# Editing a nanobody against a LytR/AlgR family response regulator

The target is a DNA-binding LytR/AlgR family response regulator from Flavobacteriaceae.

Target sequence, possibly a single domain: MKNLIIAFSGKNKIQYIQGLKDYLKIYVSHSPKPILTLMSFREINDKVSSQQFFRVHKSFIINASHIEAIQKSKIIIGKIRIPIGESYRADFLHRLGLK

Starting nanobody, numbered sequentially: QVQLQESGGGLVQPGGSLRLSCAASGRILIIIEMSWFRQAPGKEREFVAVAFRAGNRTFYADSVQGRFTVSRDDAKNTVYLQMNSLKPEDTAVYYCAIFALLPSGVVLRYWGQGTQVTVSS

Structure prediction before any mutation:
Amino acid sequence: MKNLIIAFSGKNKIQYIQGLKDYLKIYVSHSPKPILTLMSFREINDKVSSQQFFRVHKSFIINASHIEAIQKSKIIIGKIRIPIGESYRADFLHRLGLK
Amino acid sequence: QVQLQESGGGLVQPGGSLRLSCAASGRILIIIEMSWFRQAPGKEREFVAVAFRAGNRTFYADSVQGRFTVSRDDAKNTVYLQMNSLKPEDTAVYYCAIFALLPSGVVLRYWGQGTQVTVSS
């Protein structure tokens, strides 16, 4: 509970969110361990800004402000390479203004 | 080579105003986002504001909403941050950043070197 409150009071520190069955891993800046929470992607979408947080894969929501690069269909945040799911690509590119 | 140059920082009294500018140069196809971040001494860099190319949309951190205004001039590849009602808590190095599509087809984020803003009585 306290770790979840900290994550949402500092939403701009969230780098990306990974889904695992019924759990989400919330990765925040300057923390080696993710925050684990019993939430769905639908529930987390209601708590974060759709202007900064994009679903890019069935298993990933990313914070666009933490994207360092996009190349070869991978989103790079720090040392992590996140795939862009084919069914999410068009919406993602459209929202970036790249069509 | 893409480069960013911030300007407009300085010393100002509480309640005052400053306008920051940041110009991007180099070979760029599209600047998707132009944004401002800041870093106060002993703290992590934090997001301040972003101006998206798509839809001319803007978005702000809660701490600056209503006091700061971000805008962009795409003809000059320049982003501005108008900072009003400045508080001592706004004291930081302000960095501009762009998220840009390059001729190679790669999208990259580029950072400026920063400009100091000091708000003190």

All structures and binding outcomes here are computed predictions, and none was measured in an experiment.

Round 1. The nanobody received phenylalanine in place of Ile30 in CDR1 and, in CDR3, leucine in place of both Phe99 and Val107 and tryptophan in place of Leu108. The variant scored far below the starting design, which remained the template. The original side chains had rested against the target's Leu98, Ile67, Ile70 and Ala69. No reliable complex emerged, so preserving hydrophobic character was evidently not enough.

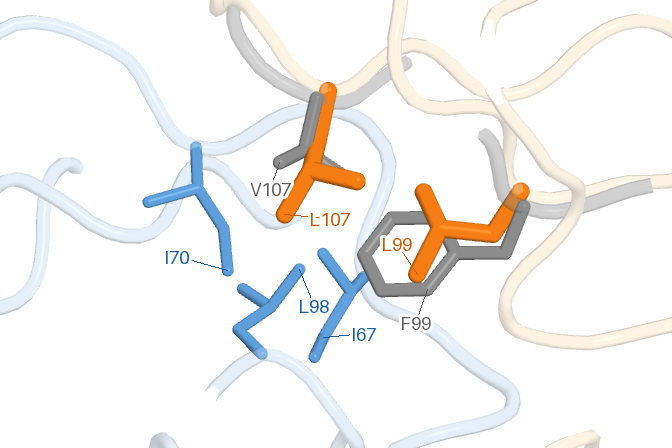
Leucines at 99 and 107 near target Ile67, Ile70 and Leu98, with old side chains gray, new ones orange and target residues blue. Here and below, any dashes link polar atoms that lie close in one sampled model; the text counts only contacts that most of the models share.

Round 2. Glycine in place of Ala54, serine in place of Thr58 and leucine in place of Phe59, all in CDR2, came with serine in place of CDR3's Arg109. Together they were predicted to weaken binding sharply, and the binder's placement became uncertain. Ala54 and Thr58 had only grazed the target, whereas Phe59 had met its Ser49 and Gln52. Arg109 had hydrogen-bonded to the target backbone at Ala64, Ile67 and Glu68, a span serine probably could not cover.

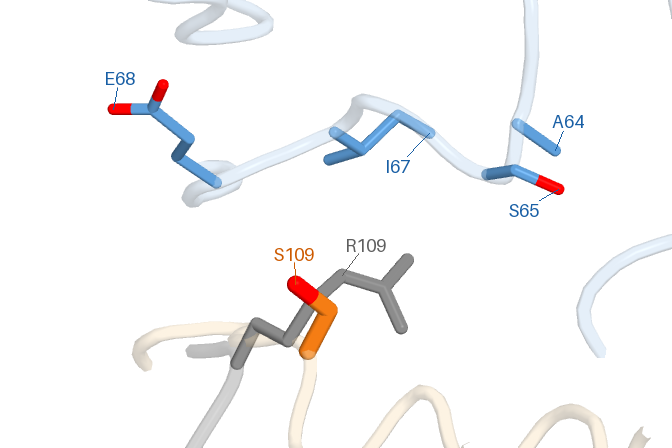
Serine in place of Arg109, with target Ala64, Ser65, Ile67 and Glu68.

Round 3. Lysine went in place of CDR1's Ile32, while CDR3 took histidine in place of Phe99, leucine in place of Val106 and isoleucine in place of Leu108. The predicted effect was strongly negative, with no dependable pose. Ile32 had lain against the target's Leu96 and Leu98, and Phe99 against its Ile67 and Ile70. Charged or polar groups may have suited those oily surfaces poorly.

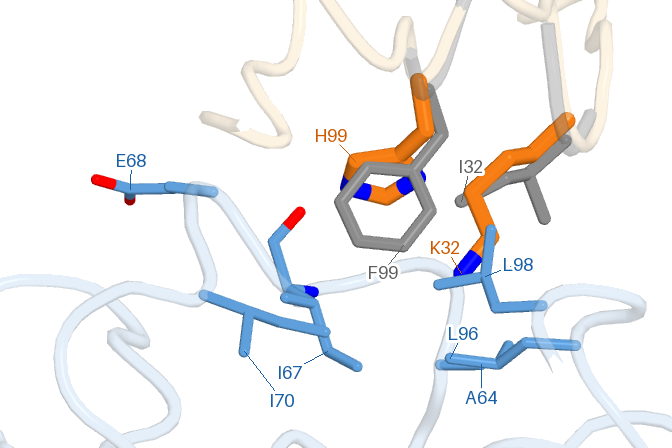
Lys32 and His99 laid onto the earlier pose, near target Ile67, Ile70, Leu96 and Leu98.

Round 4. With leucine in place of Ile30 and tyrosine in place of Val106, the design underperformed badly in silico. Tyr106 still met the target's Gln71, but Leu30 only brushed Leu98, and the binder's Arg109 lost touch with Ser65. Leucine branches differently from isoleucine and may have fitted less snugly, although these small changes hardly explained so large a drop.

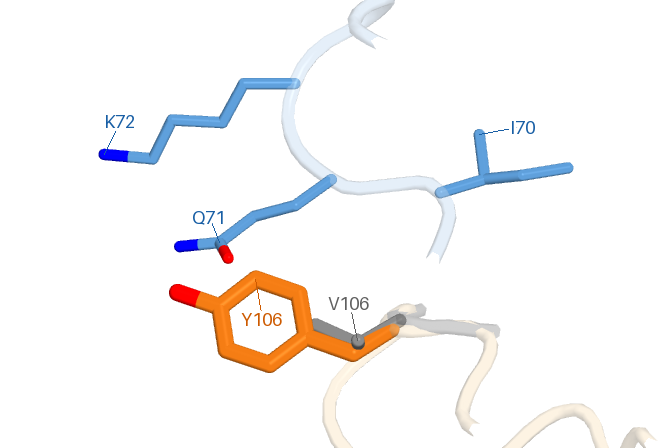
Tyrosine in place of Val106, with target Ile70, Gln71 and Lys72.

Round 5. Asparagine in place of Val107 and methionine in place of Leu108 were predicted to diminish binding greatly. Val107 had paired its backbone with the target's Ile70 and nestled against it, while Leu108 had covered Ala69. The variant could not be placed with confidence, perhaps because polar asparagine made a poor neighbor for isoleucine.

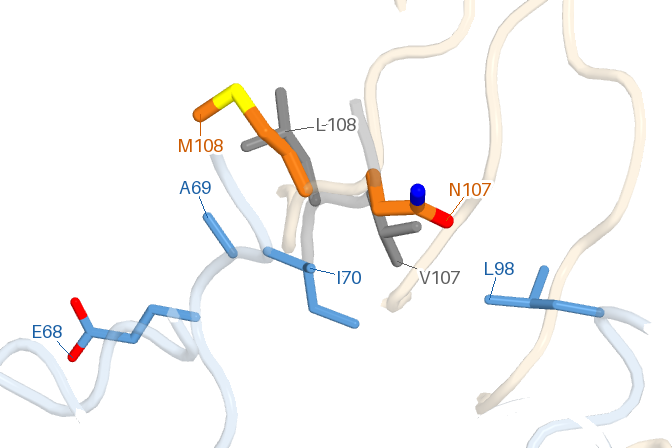
Asn107 and Met108, with target Glu68, Ala69, Ile70 and Leu98.

Round 6. This round put histidine in place of Glu33 in CDR1, methionine in place of Arg53 in CDR2, leucine in place of Val107 and lysine in place of Leu108. The set was predicted to strengthen binding and became the template. Where glutamate had scarcely reached the target, His33 hydrogen-bonded to the Ala64 backbone and leaned on Ser65. Leu107 and Lys108 preserved the contacts with target Ile70 and Ala69, while Met53 gave up arginine's bond to the Gly97 backbone. Histidine's new bond may have helped, but contacts shifted elsewhere too.

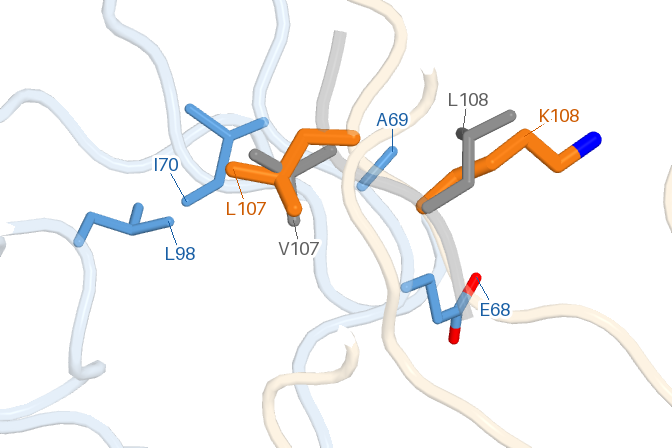
Leu107 and Lys108, with target Glu68, Ala69, Ile70 and Leu98.

Round 7. Histidine in place of Phe59, together with methionine in place of Phe99, scored far below the new template. Phe59 had been lying against the target's Gln51 and Gln52, and Phe99 against its Ile67, Ala69 and Ile70. Methionine is hydrophobic but flexible and may have settled poorly, though without a trustworthy pose the cause stayed open.

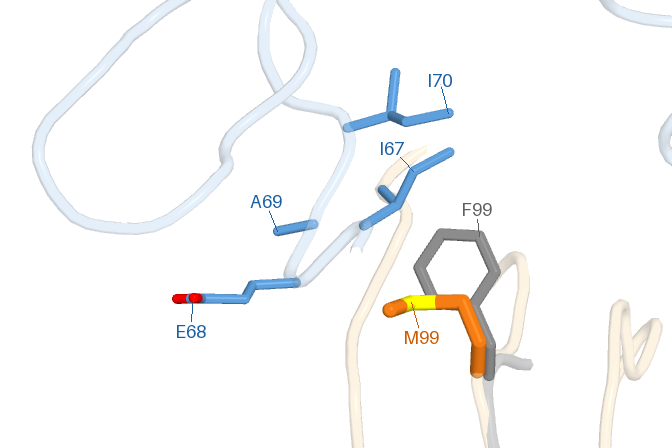
Met99 laid onto the earlier pose, near target Ile67, Ala69 and Ile70.

Round 8. The predicted effect of asparagine in place of CDR2's Val50 and glutamine in place of Phe99 was heavily negative, and no clear binding arrangement appeared. Val50 had made only glancing contact with the target's Ser65. Glutamine at 99 would have brought an amide to the target's nonpolar Ile67 and Ile70, plausibly shedding water without finding hydrogen-bond partners.

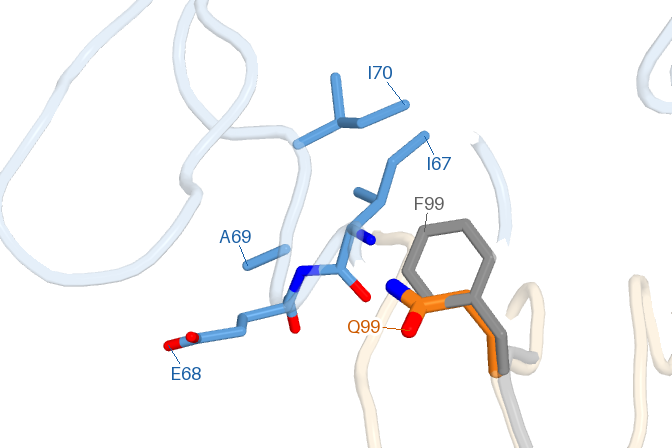
Gln99 laid onto the earlier pose, near target Ile67, Ala69 and Ile70.

Round 9. Leucine in place of Phe99 and valine in place of Leu107 outperformed the template in silico, and both were carried forward. Leu99 retained only the target's Ile67, while Val107 kept the backbone pairing and packing with Ile70. The binder's Leu101 and Val106 regained target Leu98 and Gln71, although Lys108 loosened from Ala69. Smaller hydrophobic side chains may have let CDR3 settle better. Leu99 had also appeared in round 1, so that loss could not be pinned on it alone.

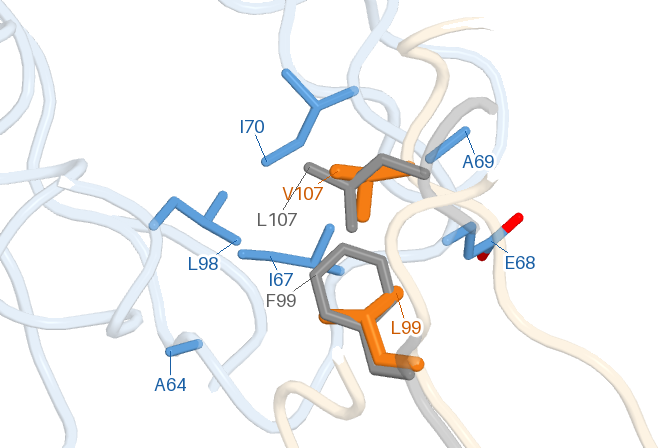
Leu99 and Val107, with target Ile67, Ala69, Ile70 and Leu98.

Round 10. Valine in place of Ile32 and isoleucine in place of Phe59 left predicted binding about the same, and the template stayed. Val32 still touched the target's Leu96 and Leu98, and Ile59 its Gln51 and Gln52. Smaller nonpolar residues apparently did the same jobs.

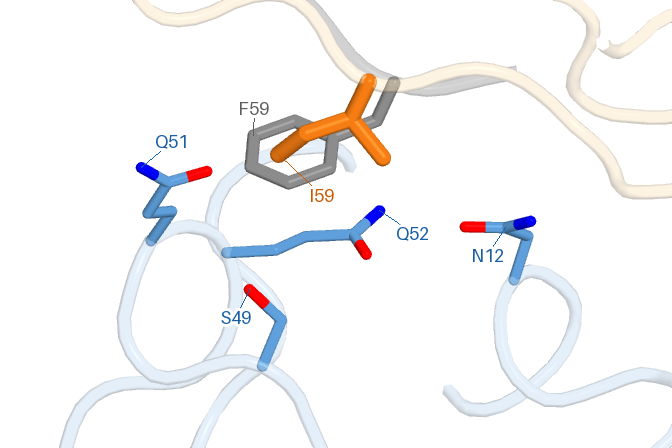
Isoleucine in place of Phe59, with target Asn12, Ser49, Gln51 and Gln52.

Round 11. The edits were asparagine in place of Ile30, phenylalanine in place of Leu99, tyrosine in place of Val106 and isoleucine in place of Val107. They were predicted to weaken binding. Phe99 recovered the target's Ile70 and Ile107 preserved the backbone pairing, but Tyr106 lost hold of Gln71. Asn30 set a polar amide against target Leu98, a mismatch that may have contributed.

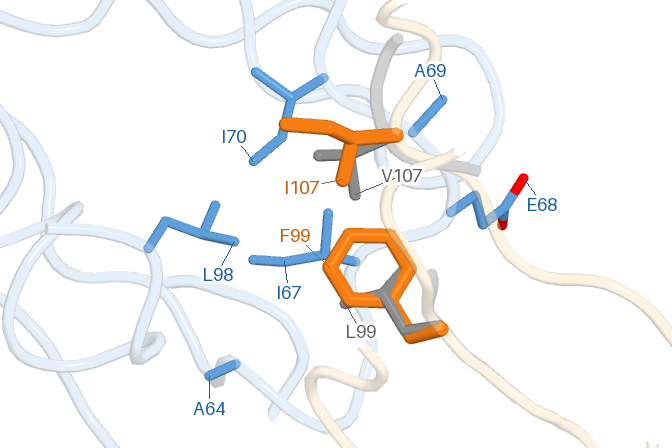
Phe99 and Ile107, with target Ile67, Ala69, Ile70 and Leu98.

Round 12. Alanine in place of Ile32 and serine in place of Phe59 scored roughly level with the template and were not kept. Even alanine reached the target's Leu96 and Leu98. Ser59 dropped the contact with target Gln51 but hydrogen-bonded to Gln52, and the binder's Phe47 and Phe52 also closed in on Gln52, possibly compensating for the missing ring.

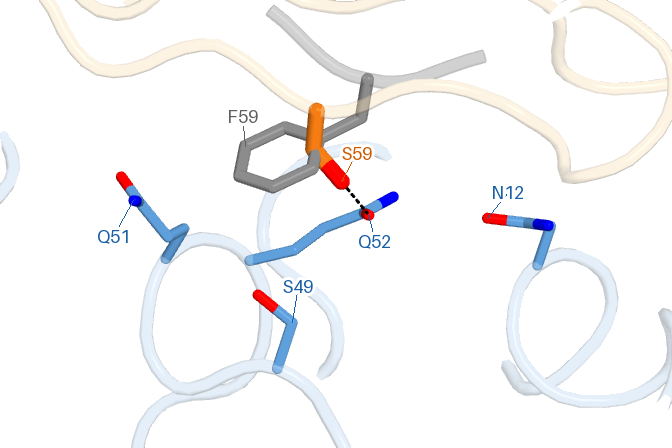
Serine in place of Phe59, with target Asn12, Ser49, Gln51 and Gln52.

Round 13. Lysine in place of both CDR2's Arg57 and CDR3's Val107 was predicted to diminish binding severely, leaving no convincing pose. Arg57 had hydrogen-bonded to the target backbone at Gln51 and Arg95, a bridge better suited to a broad guanidinium group than to lysine's single amine. Lys107 would also have put a charge beside target Ile70. Either edit could have been responsible.

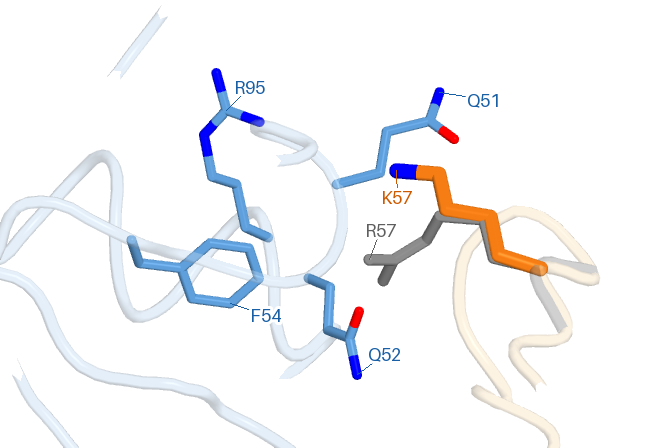
Lys57 laid onto the earlier pose, near target Gln51, Gln52, Phe54 and Arg95.

Round 14. A variant with leucine in place of Ile30, glutamate in place of His33, aspartate in place of CDR2's Gly55 and leucine in place of Lys108 scored below the template. As in round 4, Leu30 only skimmed the target's Leu98. Glu33 forfeited the bond to target Ala64, Asp55 found no steady partner, and Leu108 restored packing on Ala69. The binder's Arg109 traded a salt bridge with target Glu68 for backbone bonds, and its Arg57 sat near the like-charged Arg95, so several small costs may have accumulated.

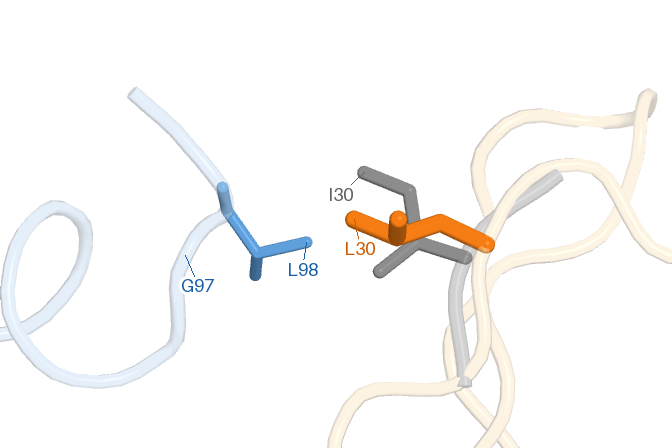
Leucine in place of Ile30, with target Gly97 and Leu98.

Round 15. Valine in place of His33, tyrosine in place of Phe59, tryptophan in place of Val106 and methionine in place of Val107 underperformed by a wide margin in silico. The predicted complex was unreliable. Valine's side chain could not reproduce a hydrogen bond to the target's Ala64, and the bulkier pair in CDR3 may have crowded the target strand at Ile70 and Gln71.

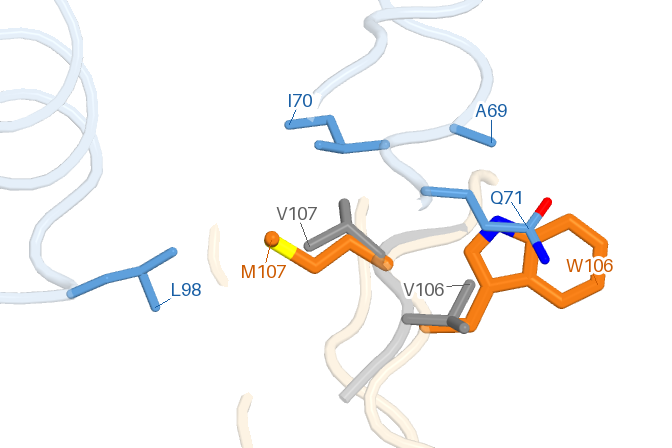
Trp106 and Met107, with target Ala69, Ile70, Gln71 and Leu98.

Round 16. Glutamate in place of His33 and tryptophan in place of CDR2's Phe52 were predicted to boost binding, and the pair entered the template. Phe52 had packed only against the target's Ala64. Trp52 reached Phe54 and Leu96 as well and hydrogen-bonded to Gln52 and the Gln51 backbone, while the binder's Met53 settled on Gly97. Glu33 barely met the target, so the larger indole, with its hydrogen-bond donor, was the likelier source of the gain, though it was never tried alone.

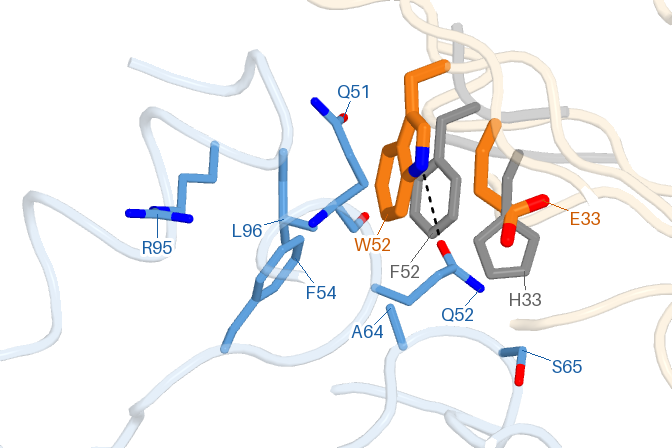
Trp52 and Glu33, with target Gln51, Gln52, Phe54, Ala64 and Leu96.

Round 17. For lysine in place of Glu33 and asparagine in place of Arg109, the predicted effect was negative. Lys33 gained packing against the target's Ala64. Asn109 kept the main-chain pairing with target Glu68 but lost arginine's bonds to the Ala64 and Ile67 backbones, probably because it was too short to reach them.

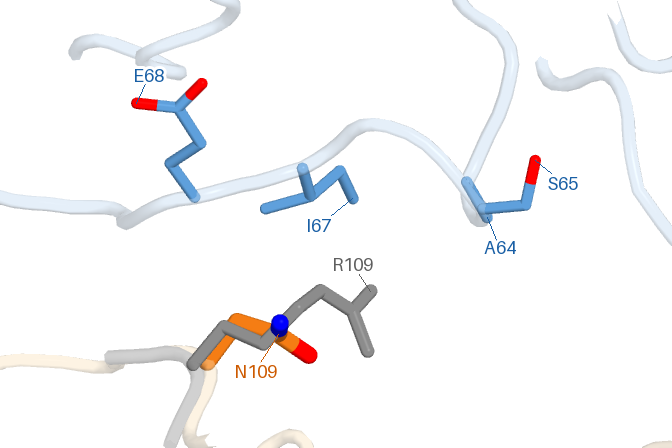
Asparagine in place of Arg109, with target Ala64, Ser65, Ile67 and Glu68.

The best design came from round 16 and scored far above the start, with a confidently modelled interface. Its net edits were Trp52, Met53, Leu99 and Lys108.

Final nanobody: QVQLQESGGGLVQPGGSLRLSCAASGRILIIIEMSWFRQAPGKEREFVAVAWMAGNRTFYADSVQGRFTVSRDDAKNTVYLQMNSLKPEDTAVYYCAILALLPSGVVKRYWGQGTQVTVSS

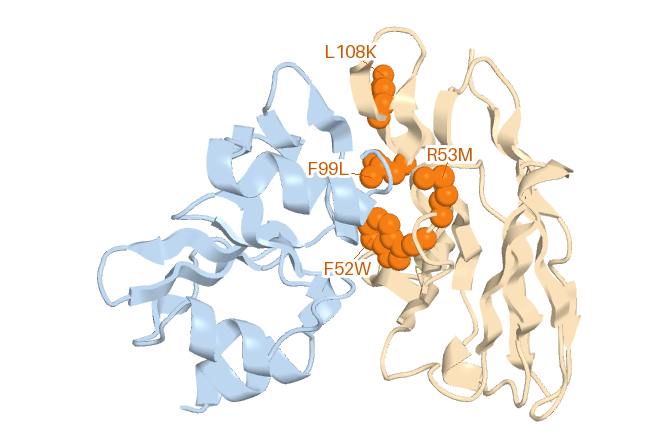
The final complex, with the target pale blue, the binder pale orange and side chains that differ from the start as orange spheres.

The predictions favor a binder that combines hydrophobic packing with hydrogen bonds to this target's backbone. In CDR2, they favor tryptophan at 52, against target Phe54, Ala64 and Leu96 and bonded to Gln51 and Gln52, and arginine at 57, reaching the Arg95 backbone. In CDR3, they favor leucine at 99 against target Ile67, compact valines at 106 and 107 along Gln71 and Ile70, and arginine at 109 to reach the Ala64 and Ile67 backbones. In CDR1, isoleucine at 30 and a nonpolar residue at 32 cover target Leu98 and Leu96. Binder position 32 tolerated smaller residues, and 59 accepted isoleucine or serine.

The predictions argue against polar or charged side chains at binder positions 30, 32, 99 and 107, large rings at 106, and shorter replacements for Arg57 and Arg109. Because every round combined edits, these preferences remain inferences.